A nanobody against ribulose-phosphate 3-epimerase

The starting design is a 117-residue nanobody that lies across helices and adjoining loops of ribulose-phosphate 3-epimerase from a Poribacteria bacterium. All the structures here are computed models, and the binding outcomes are predicted from them rather than measured.

Target sequence: MERKRRSLQIPNPKIAPSLLAADFSRFGDEVKRMVDAGADMLHFDVMDGEFVPNFAISPPLIAAVRQITEVPFDVHIMVTHPLRYINALAEAGADFITFHIESSDEPNEVISAIKAHGIKPGLAFSPKTPTTAVIPYLSDIDLVLLMSVEPGFGGQAFQPSTFEKITALHQIKTVGARSPRPLDISIDGGVTTEIAPHAIREGATILVAGTAIFRSQQPEAVIEKLRTGTA

Starting design: QVQLVESGGGLVQAGGSLRLSCAASGITESINNMAWYRQDPGKQRALVARIFKRGITRYDDSVKGRFTISRDNAKNTVHLQMNSLKPEDTAVYYCNAFDLLLFESYWGQGTQVTVSS

Modelled complex:
């Protein structure tokens, strides 16, 4: 066994396994398996049954996982009223909290609440929401999440229109700043080793992948293949 | 009932150090972590550092490398060692605990830290 090189450098892009794809009857073991496989972040999907017609990972489950790993937590909340949950998610151990522009709370208030806990704010948008909706907030957030499928539903194929959105956000990130600004461009939905090279070329810095990683007997190899963009 | 009492605040010159202590009583298994927050006049409380019950820590970027949070589980005490203090660290510092089962925060009374230039 070789020591994982991820502790010697920060990879670019970062790979965030989506724990929604884990075997929930063995959740702790699944988390350790992803950490041991070299995951750069862990992705948690929080759903309230109102914003999307599903429930998923709760703050107590996030808190339990926080106790077993130092890996950064990429917490994605698909909830109508994100302000209600910021304190609980911060206390659970989130490192990023990403809320949807389509939610009902005023975005600057949500961003301010997240920052008050020393947590990095992120802003997500659904496939039918225009990229221009998030542009006013880019200087105030650390992560923009492009949903490449409709949120809340599995089994959907990656939407190729996502590539143009990555390019647009990458250009705004590089042209509009007087100095380098650390903004992660994340994609979630249908992410596979086949689409990763194109997404990376267009400027994605975080790849959220579920079944592609969890269903593999060699998740380390899949994570490395996603990270390097080689097909 | 969770009760938190801070001590160790005071006046210090820039570049100096202080150690804050938080004595906790009534801590239950549903308390997931303890933290230090600080509040500037006219602003909301902002996180300084957090420690989870199994020892993982998180820090606000403005204090990383200068501040260290630690705990003594036997005494239910959480400490904040503050080194290389700057005038911008001047604030009231609050000890915090959060109960995820009850969805409730508990706060101490606060201790003033003043850093003179």
């Amino acid at each position: 066994m070789e020591r994982k090189r991820r502790s010697l450098q920060i990879p670019n892009p970062k790979i965030a396994p989506s724990l929604l794809a884990a075997d929930f009857s063995r959740f702790g073991d699944e988390v350790k398996r992803m950490v041991d496989a070299g995951a750069d972040m862990l992705h948690f999907d929080v759903m309230d049954g109102e914003f999307v017609p599903n429930f998923a990972i709760s703050p107590p489950l996030i808190a339990a996982v926080r106790q077993i790993t130092e890996v950064p937590f990429d917490v994605h909340i698909m909830v109508t009223h994100p302000l209600r949950y910021i304190n609980a998610l911060a206390e659970a151990g989130a490192d990023f909290i990403t809320f949807h522009i389509e939610s009902s709370d005023e975005p600057n208030e949500v961003i301010s609440a997240i920052k008050a806990h020393g947590i990095k704010p992120g802003l997500a948008f659904s496939p039918k929401t225009p990229t221009t909706a998030v542009i006013p907030y880019l200087s105030d957030i650390d992560l923009v999440l492009l949903m490449s499928v409709e949120p809340g539903f599995g089994g959907q194929a990656f939407q190729p229109s996502t590539f143009e959105k990555i390019t647009a956000l990458h250009q705004i990130k590089t042209v509009g700043a007087r100095s380098p600004r650390p903004l992660d461009i994340s994609i979630d939905g249908g992410v596979t080793t086949e689409i990763a090279p194109h997404a990376i070329r267009e400027g994605a810095t975080i790849l959220v992948a579920g079944t592609a990683i969890f269903r593999s007997q060699q998740p380390e190899a899949v994570i490395e293949k996603l990270r390097t963009g080689t097909a | 009932q969770v009760q938190l009492v801070e001590s160790g605040g005071g006046l210090v010159q820039a570049g100096g150090s202080l150690r804050l202590s938080c004595a906790a009583s009534g801590i239950t298994e549903s308390i997931n972590n303890m933290a230090w927050y600080r509040q500037d006049p006219g602003k909301q409380r902002a996180l300084v550092a957090r420690i989870f019950k199994r020892g993982i820590t998180r820090y606000d970027d403005s204090v990383k490398g200068r501040f260290t949070i630690s705990r003594d589980n036997a005494k239910n005490t959480v400490h904040l060692q503050m080194n290389s203090l700057k005038p911008e660290d001047t604030a009231v510092y609050y000890c915090n605990a959060f109960d995820l089962l009850l969805f409730e925060s508990y706060w101490g009374q606060g201790t003033q830290v003043t850093v003179s230039s």

Numbering runs sequentially along each chain, with no antibody scheme. The binder surrounds the target's E91 with N32 and N33 of CDR1, R50 of CDR2 and F98 of CDR3. Next to them, CDR2 rests F52 against the target's R66, A92 and G93, and extends R58 to the acidic loop residues E70 and D95. Framework residues Y37, Q44 and L47 meet the target between S112 and G118.

Trial 1 makes the edit N33S in CDR1, where the asparagine hydrogen-bonds to the backbone and side chain of the target's E91. When it is applied, contact with the target should strengthen. The serine bonds to E91 through its hydroxyl and its own backbone, while binder R50 stops packing against that glutamate. The shorter side chain may let the loop meet the carboxylate more comfortably. N33S is carried forward.

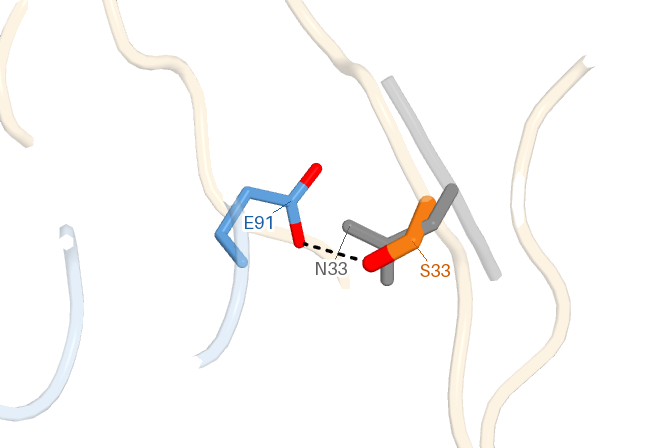
N33S beside the target's E91, with the old side chain gray, the new one orange and target residues blue. These views use one predicted model apiece and draw its polar contacts as dashes; the text counts only contacts that most of the models share.

Trial 2 is F103Y, on a CDR3 ring that leans against the target's A88. This binder is predicted to engage the target about as tightly as the best design so far. The tyrosine keeps that contact and bonds to the backbone of target R84, perhaps only repaying the cost of taking its hydroxyl out of water. F103 stays.

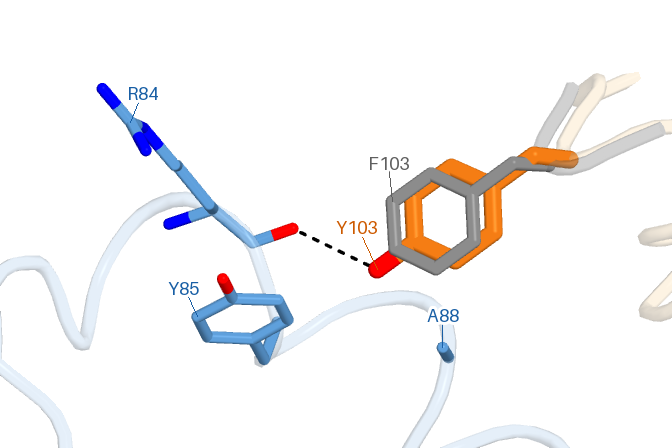
F103Y with the target's R84, Y85 and A88.

Trial 3 pairs R54T and R58T in CDR2. R54 lies against target Q67 and bonds to it through its backbone, while R58, close to the target's like-charged R66, bonds to the E70 backbone and forms a salt bridge with D95. Carrying both edits, the modelled complex appears far less stable than the best design so far. T54 still touches Q67, but hydrogen bonds to it from binder positions 54 and 32 disappear, and T58 makes no lasting contact. I suspect the lost salt bridge, though the edits cannot be separated.

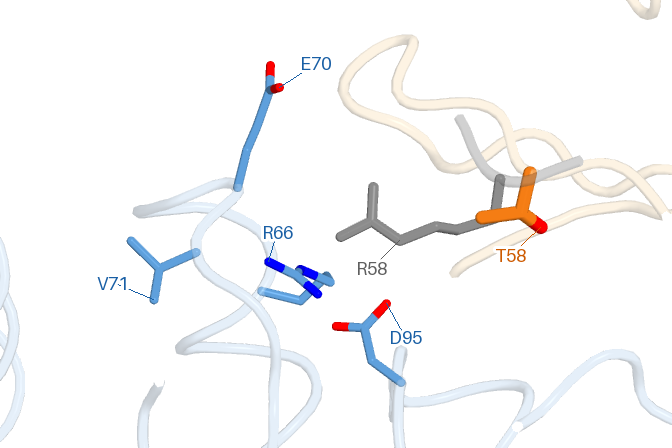
R58T with the target's R66, E70, V71 and D95.

Trial 4 combines F52K and F98L. F52 sits against the target's R66 and G93, and F98 covers its N87, A88 and E91. Engineered into the best design so far, the pair greatly loosens predicted binding, and the model finds no reliable placement. Removing both rings and putting a positive charge near R66 could each contribute.

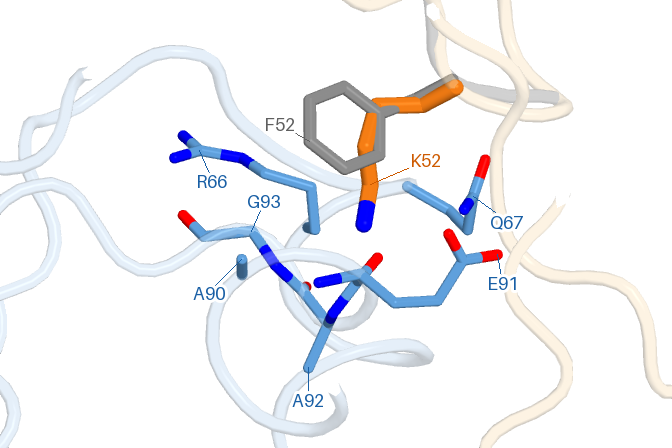
F52K laid onto the earlier design's pose, with the target's R66, Q67 and A90 to G93.

Trial 5, N32Q, lengthens a CDR1 residue that touches the target's A63 and hydrogen-bonds with Q67 and E91. With this edit, predicted binding stays about the same. The glutamine retains A63, Q67 and its own backbone's bond to E91, but gives up packing on E91 and bonding to that residue's backbone. The position seems to have some latitude, and N32 stays.

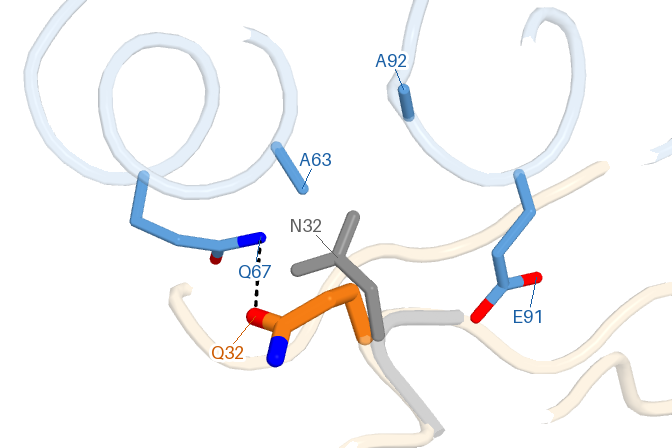
N32Q with the target's A63, Q67, E91 and A92.

Trial 6 joins S33T, at the serine bonded to target E91, with R58N, at the arginine reaching E70 and D95. The binder bearing them is expected to hold the target far less tightly than the best design so far. T33 keeps only its side-chain bond to E91, and N58 just grazes D95. Binder Y37 and R50 gain contacts, while L100 leaves target A88. A short, neutral residue at 58 again looks costly, but the threonine may share the blame.

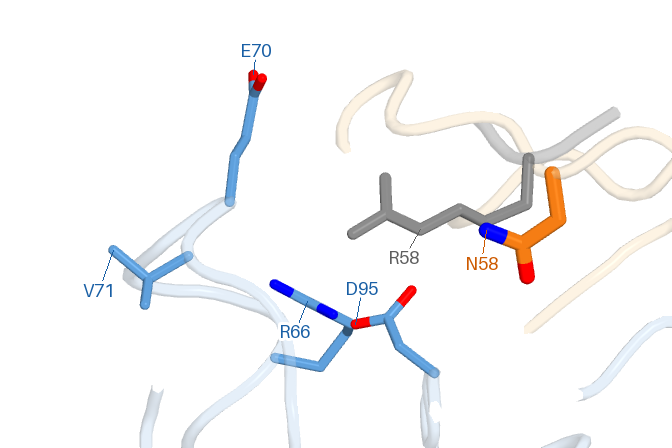
R58N with the target's R66, E70, V71 and D95.

Trial 7 makes F52M alone, replacing the ring against the target's R66 and G93. The computed complex appears far less stable than the best design so far, with no well-defined pose. Methionine is also hydrophobic, so I infer that this site favors a flat, rigid ring, which suits an arginine side chain and the exposed backbone of a glycine.

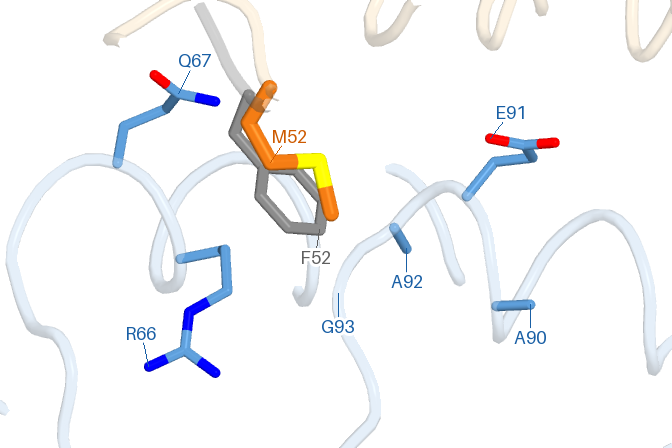
F52M with the target's R66, Q67 and A90 to G93.

Trial 8 is R50Y, at the CDR2 arginine that forms a salt bridge with target E91. The edit sharply loosens predicted binding, and there is no dependable pose from which to read contacts. The missing charge may matter, or a stiff ring may fit poorly where a flexible chain lay.

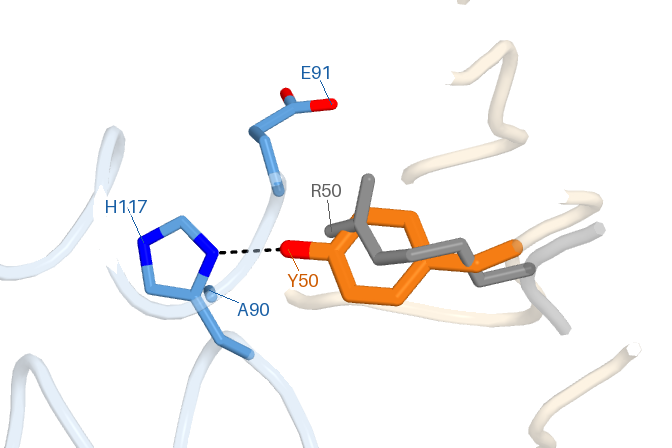
R50Y with the target's A90, E91 and H117.

Trial 9, R50E, reverses the charge on that same partner of target E91. Once it is applied, contact with the target should weaken greatly, and again the model cannot place the binder convincingly. Repulsion between carboxylates is plausible, although the tyrosine result suggests that losing the arginine is damaging even without it.

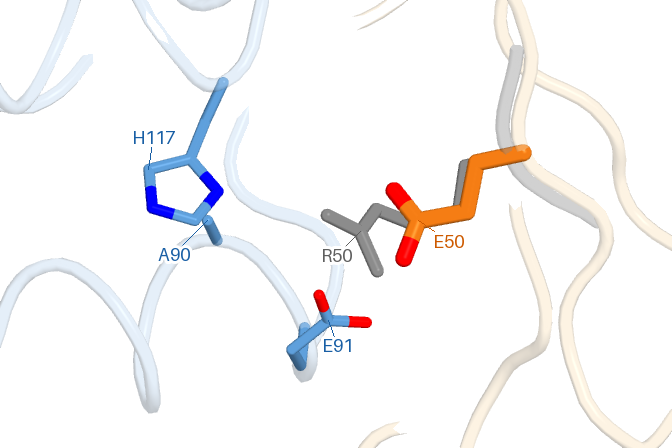
R50E with the target's A90, E91 and H117.

Trial 10 combines F52Y, against the target's R66 and G93, with F98L, over its N87, A88 and E91. This binder is predicted to engage less tightly than the best design so far. Y52 preserves the packing and bonds to the backbone of target A90, and binder S33 gains a bond to the E91 backbone, but L98 loses N87. The surviving pose fits an aromatic preference at 52. The cost could lie in either the added hydroxyl or the smaller leucine.

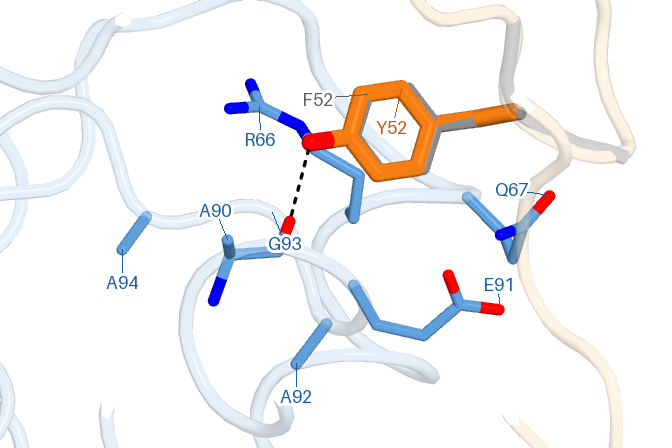
F52Y with the target's R66, Q67 and A90 to A94.

Trial 11 brings together R54A in CDR2 and L100P in CDR3. The arginine contacts target Q67, and the leucine now lies on target A88 and E91. With both edits, the modelled complex appears more stable than the best design so far. A54 keeps the packing and backbone bond to Q67, so the long side chain seems dispensable, while P100 settles against the target's P60 and A63. Binder N32 now bonds to Q67 through its backbone and also reaches the A92 backbone, S33 shifts its side-chain bond to the E91 backbone, and R50 loses its salt bridge. That bridge alone therefore seems not to explain the value of R50. Proline may steady CDR3 in a useful shape, but neither edit is tested alone. Both are carried forward.

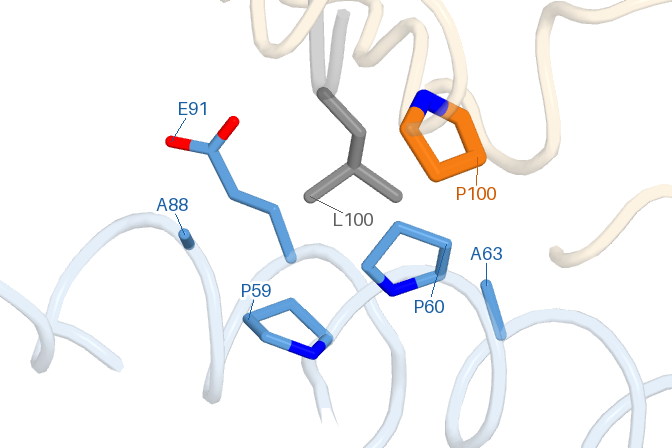
L100P with the target's P59, P60, A63, A88 and E91.

Trial 12 makes N32H and R58K. N32 contacts the target's A63, Q67, E91 and A92, and R58 still holds E70 and D95. Built into the best design so far, the pair roughly preserves predicted binding and is not adopted. H32 spreads over target A63, R66, Q67 and A92, and binder N96 gains a bond to E91. K58 loses the E70 bond but keeps the D95 salt bridge, which suggests that a long, positive side chain is what counts there.

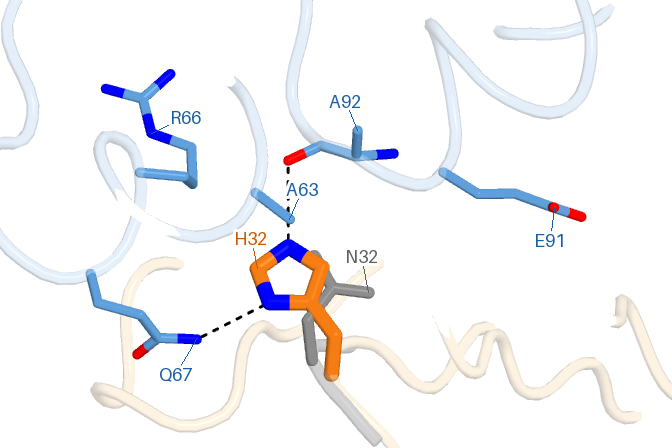
N32H with the target's A63, R66, Q67, E91 and A92.

Trial 13 pairs I56L, at a CDR2 residue touching target E70, with F98N, at the ring covering A88, E91 and A92. With these applied, binding is expected to weaken. L56 keeps E70 and adds R66, while binder R58 loses its E70 bond. N98 touches E91 and bonds to its backbone, but leaves both alanines. Lost nonpolar cover is a reasonable explanation, though disturbance around 56 could also contribute.

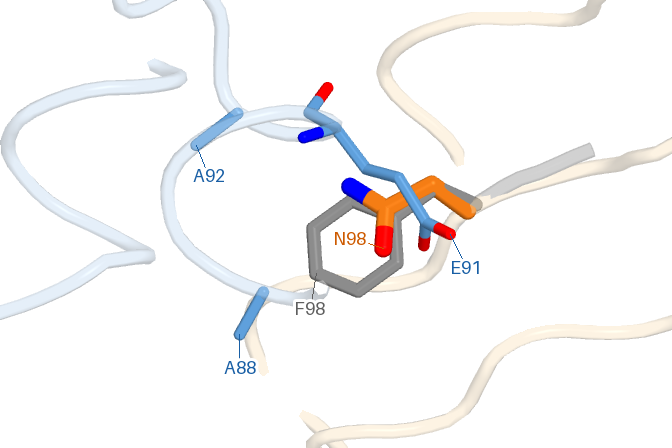
F98N with the target's A88, E91 and A92.

Trial 14 is L101Y, at a CDR3 position with no persistent target contact. The binder bearing it is predicted to engage about as tightly as the best design so far. The tyrosine finds no partner either, presumably because it lies outside the interface, and L101 stays.

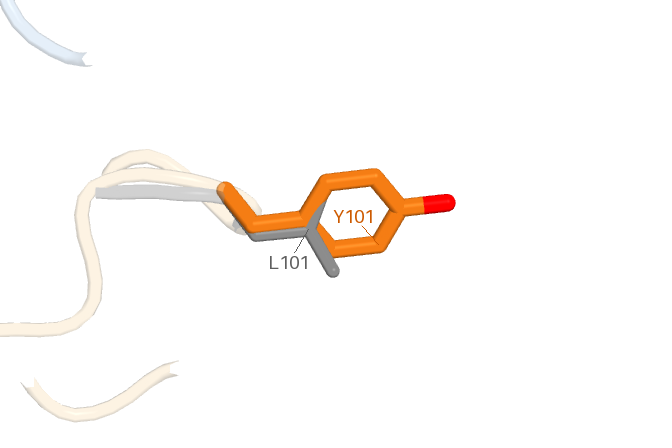
L101Y, with no target residue near enough to be drawn.

Trial 15 combines N32D and F52I. The asparagine meets the target's A63, Q67 and the backbone of E91 and A92, and the ring lies on R66, A92 and G93. Carrying these edits, the computed complex appears far less stable than the best design so far and has no trustworthy pose. Losing the ring fits the earlier results at 52, but aspartate could also hurt, since its charged side chain cannot donate hydrogen bonds to backbone carbonyls.

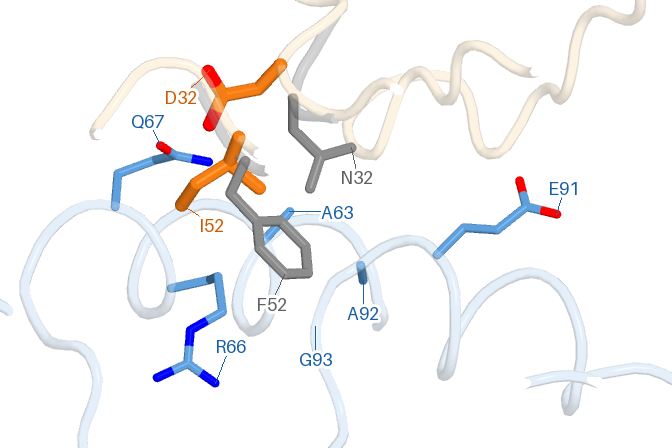
N32D and F52I laid onto the earlier design's pose, with the target's A63, R66, Q67 and E91 to G93.

The best design overall comes from trial 11 and carries N33S, R54A and L100P. It is predicted to bind far better than the start, with moderate confidence in the modelled interface.

Final design: QVQLVESGGGLVQAGGSLRLSCAASGITESINSMAWYRQDPGKQRALVARIFKAGITRYDDSVKGRFTISRDNAKNTVHLQMNSLKPEDTAVYYCNAFDPLLFESYWGQGTQVTVSS

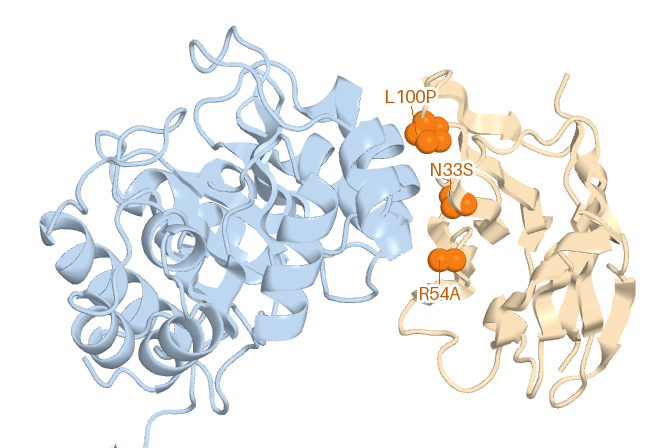
The whole final complex, with the target pale blue, the binder pale orange and side chains that differ from the start as orange spheres.

The predictions favor a binder that surrounds the target's E91 and covers the neighboring R66 and G93, while its framework rests on S112, A116 and H117. On the binder, the clearest preferences are an aromatic ring at 52 and arginine at 50, and serine improves on asparagine at 33. Paired edits point more tentatively to a long, positive side chain at 58 to reach target D95, phenylalanine at 98, and alanine at 54 together with proline at 100. Position 32 accepts other neutral hydrogen-bond donors, and tyrosine adds nothing evident at 101 or 103. The models disfavor a nonaromatic residue at 52 and tyrosine or glutamate at 50, and probably also short, neutral residues at 58 and smaller ones at 98.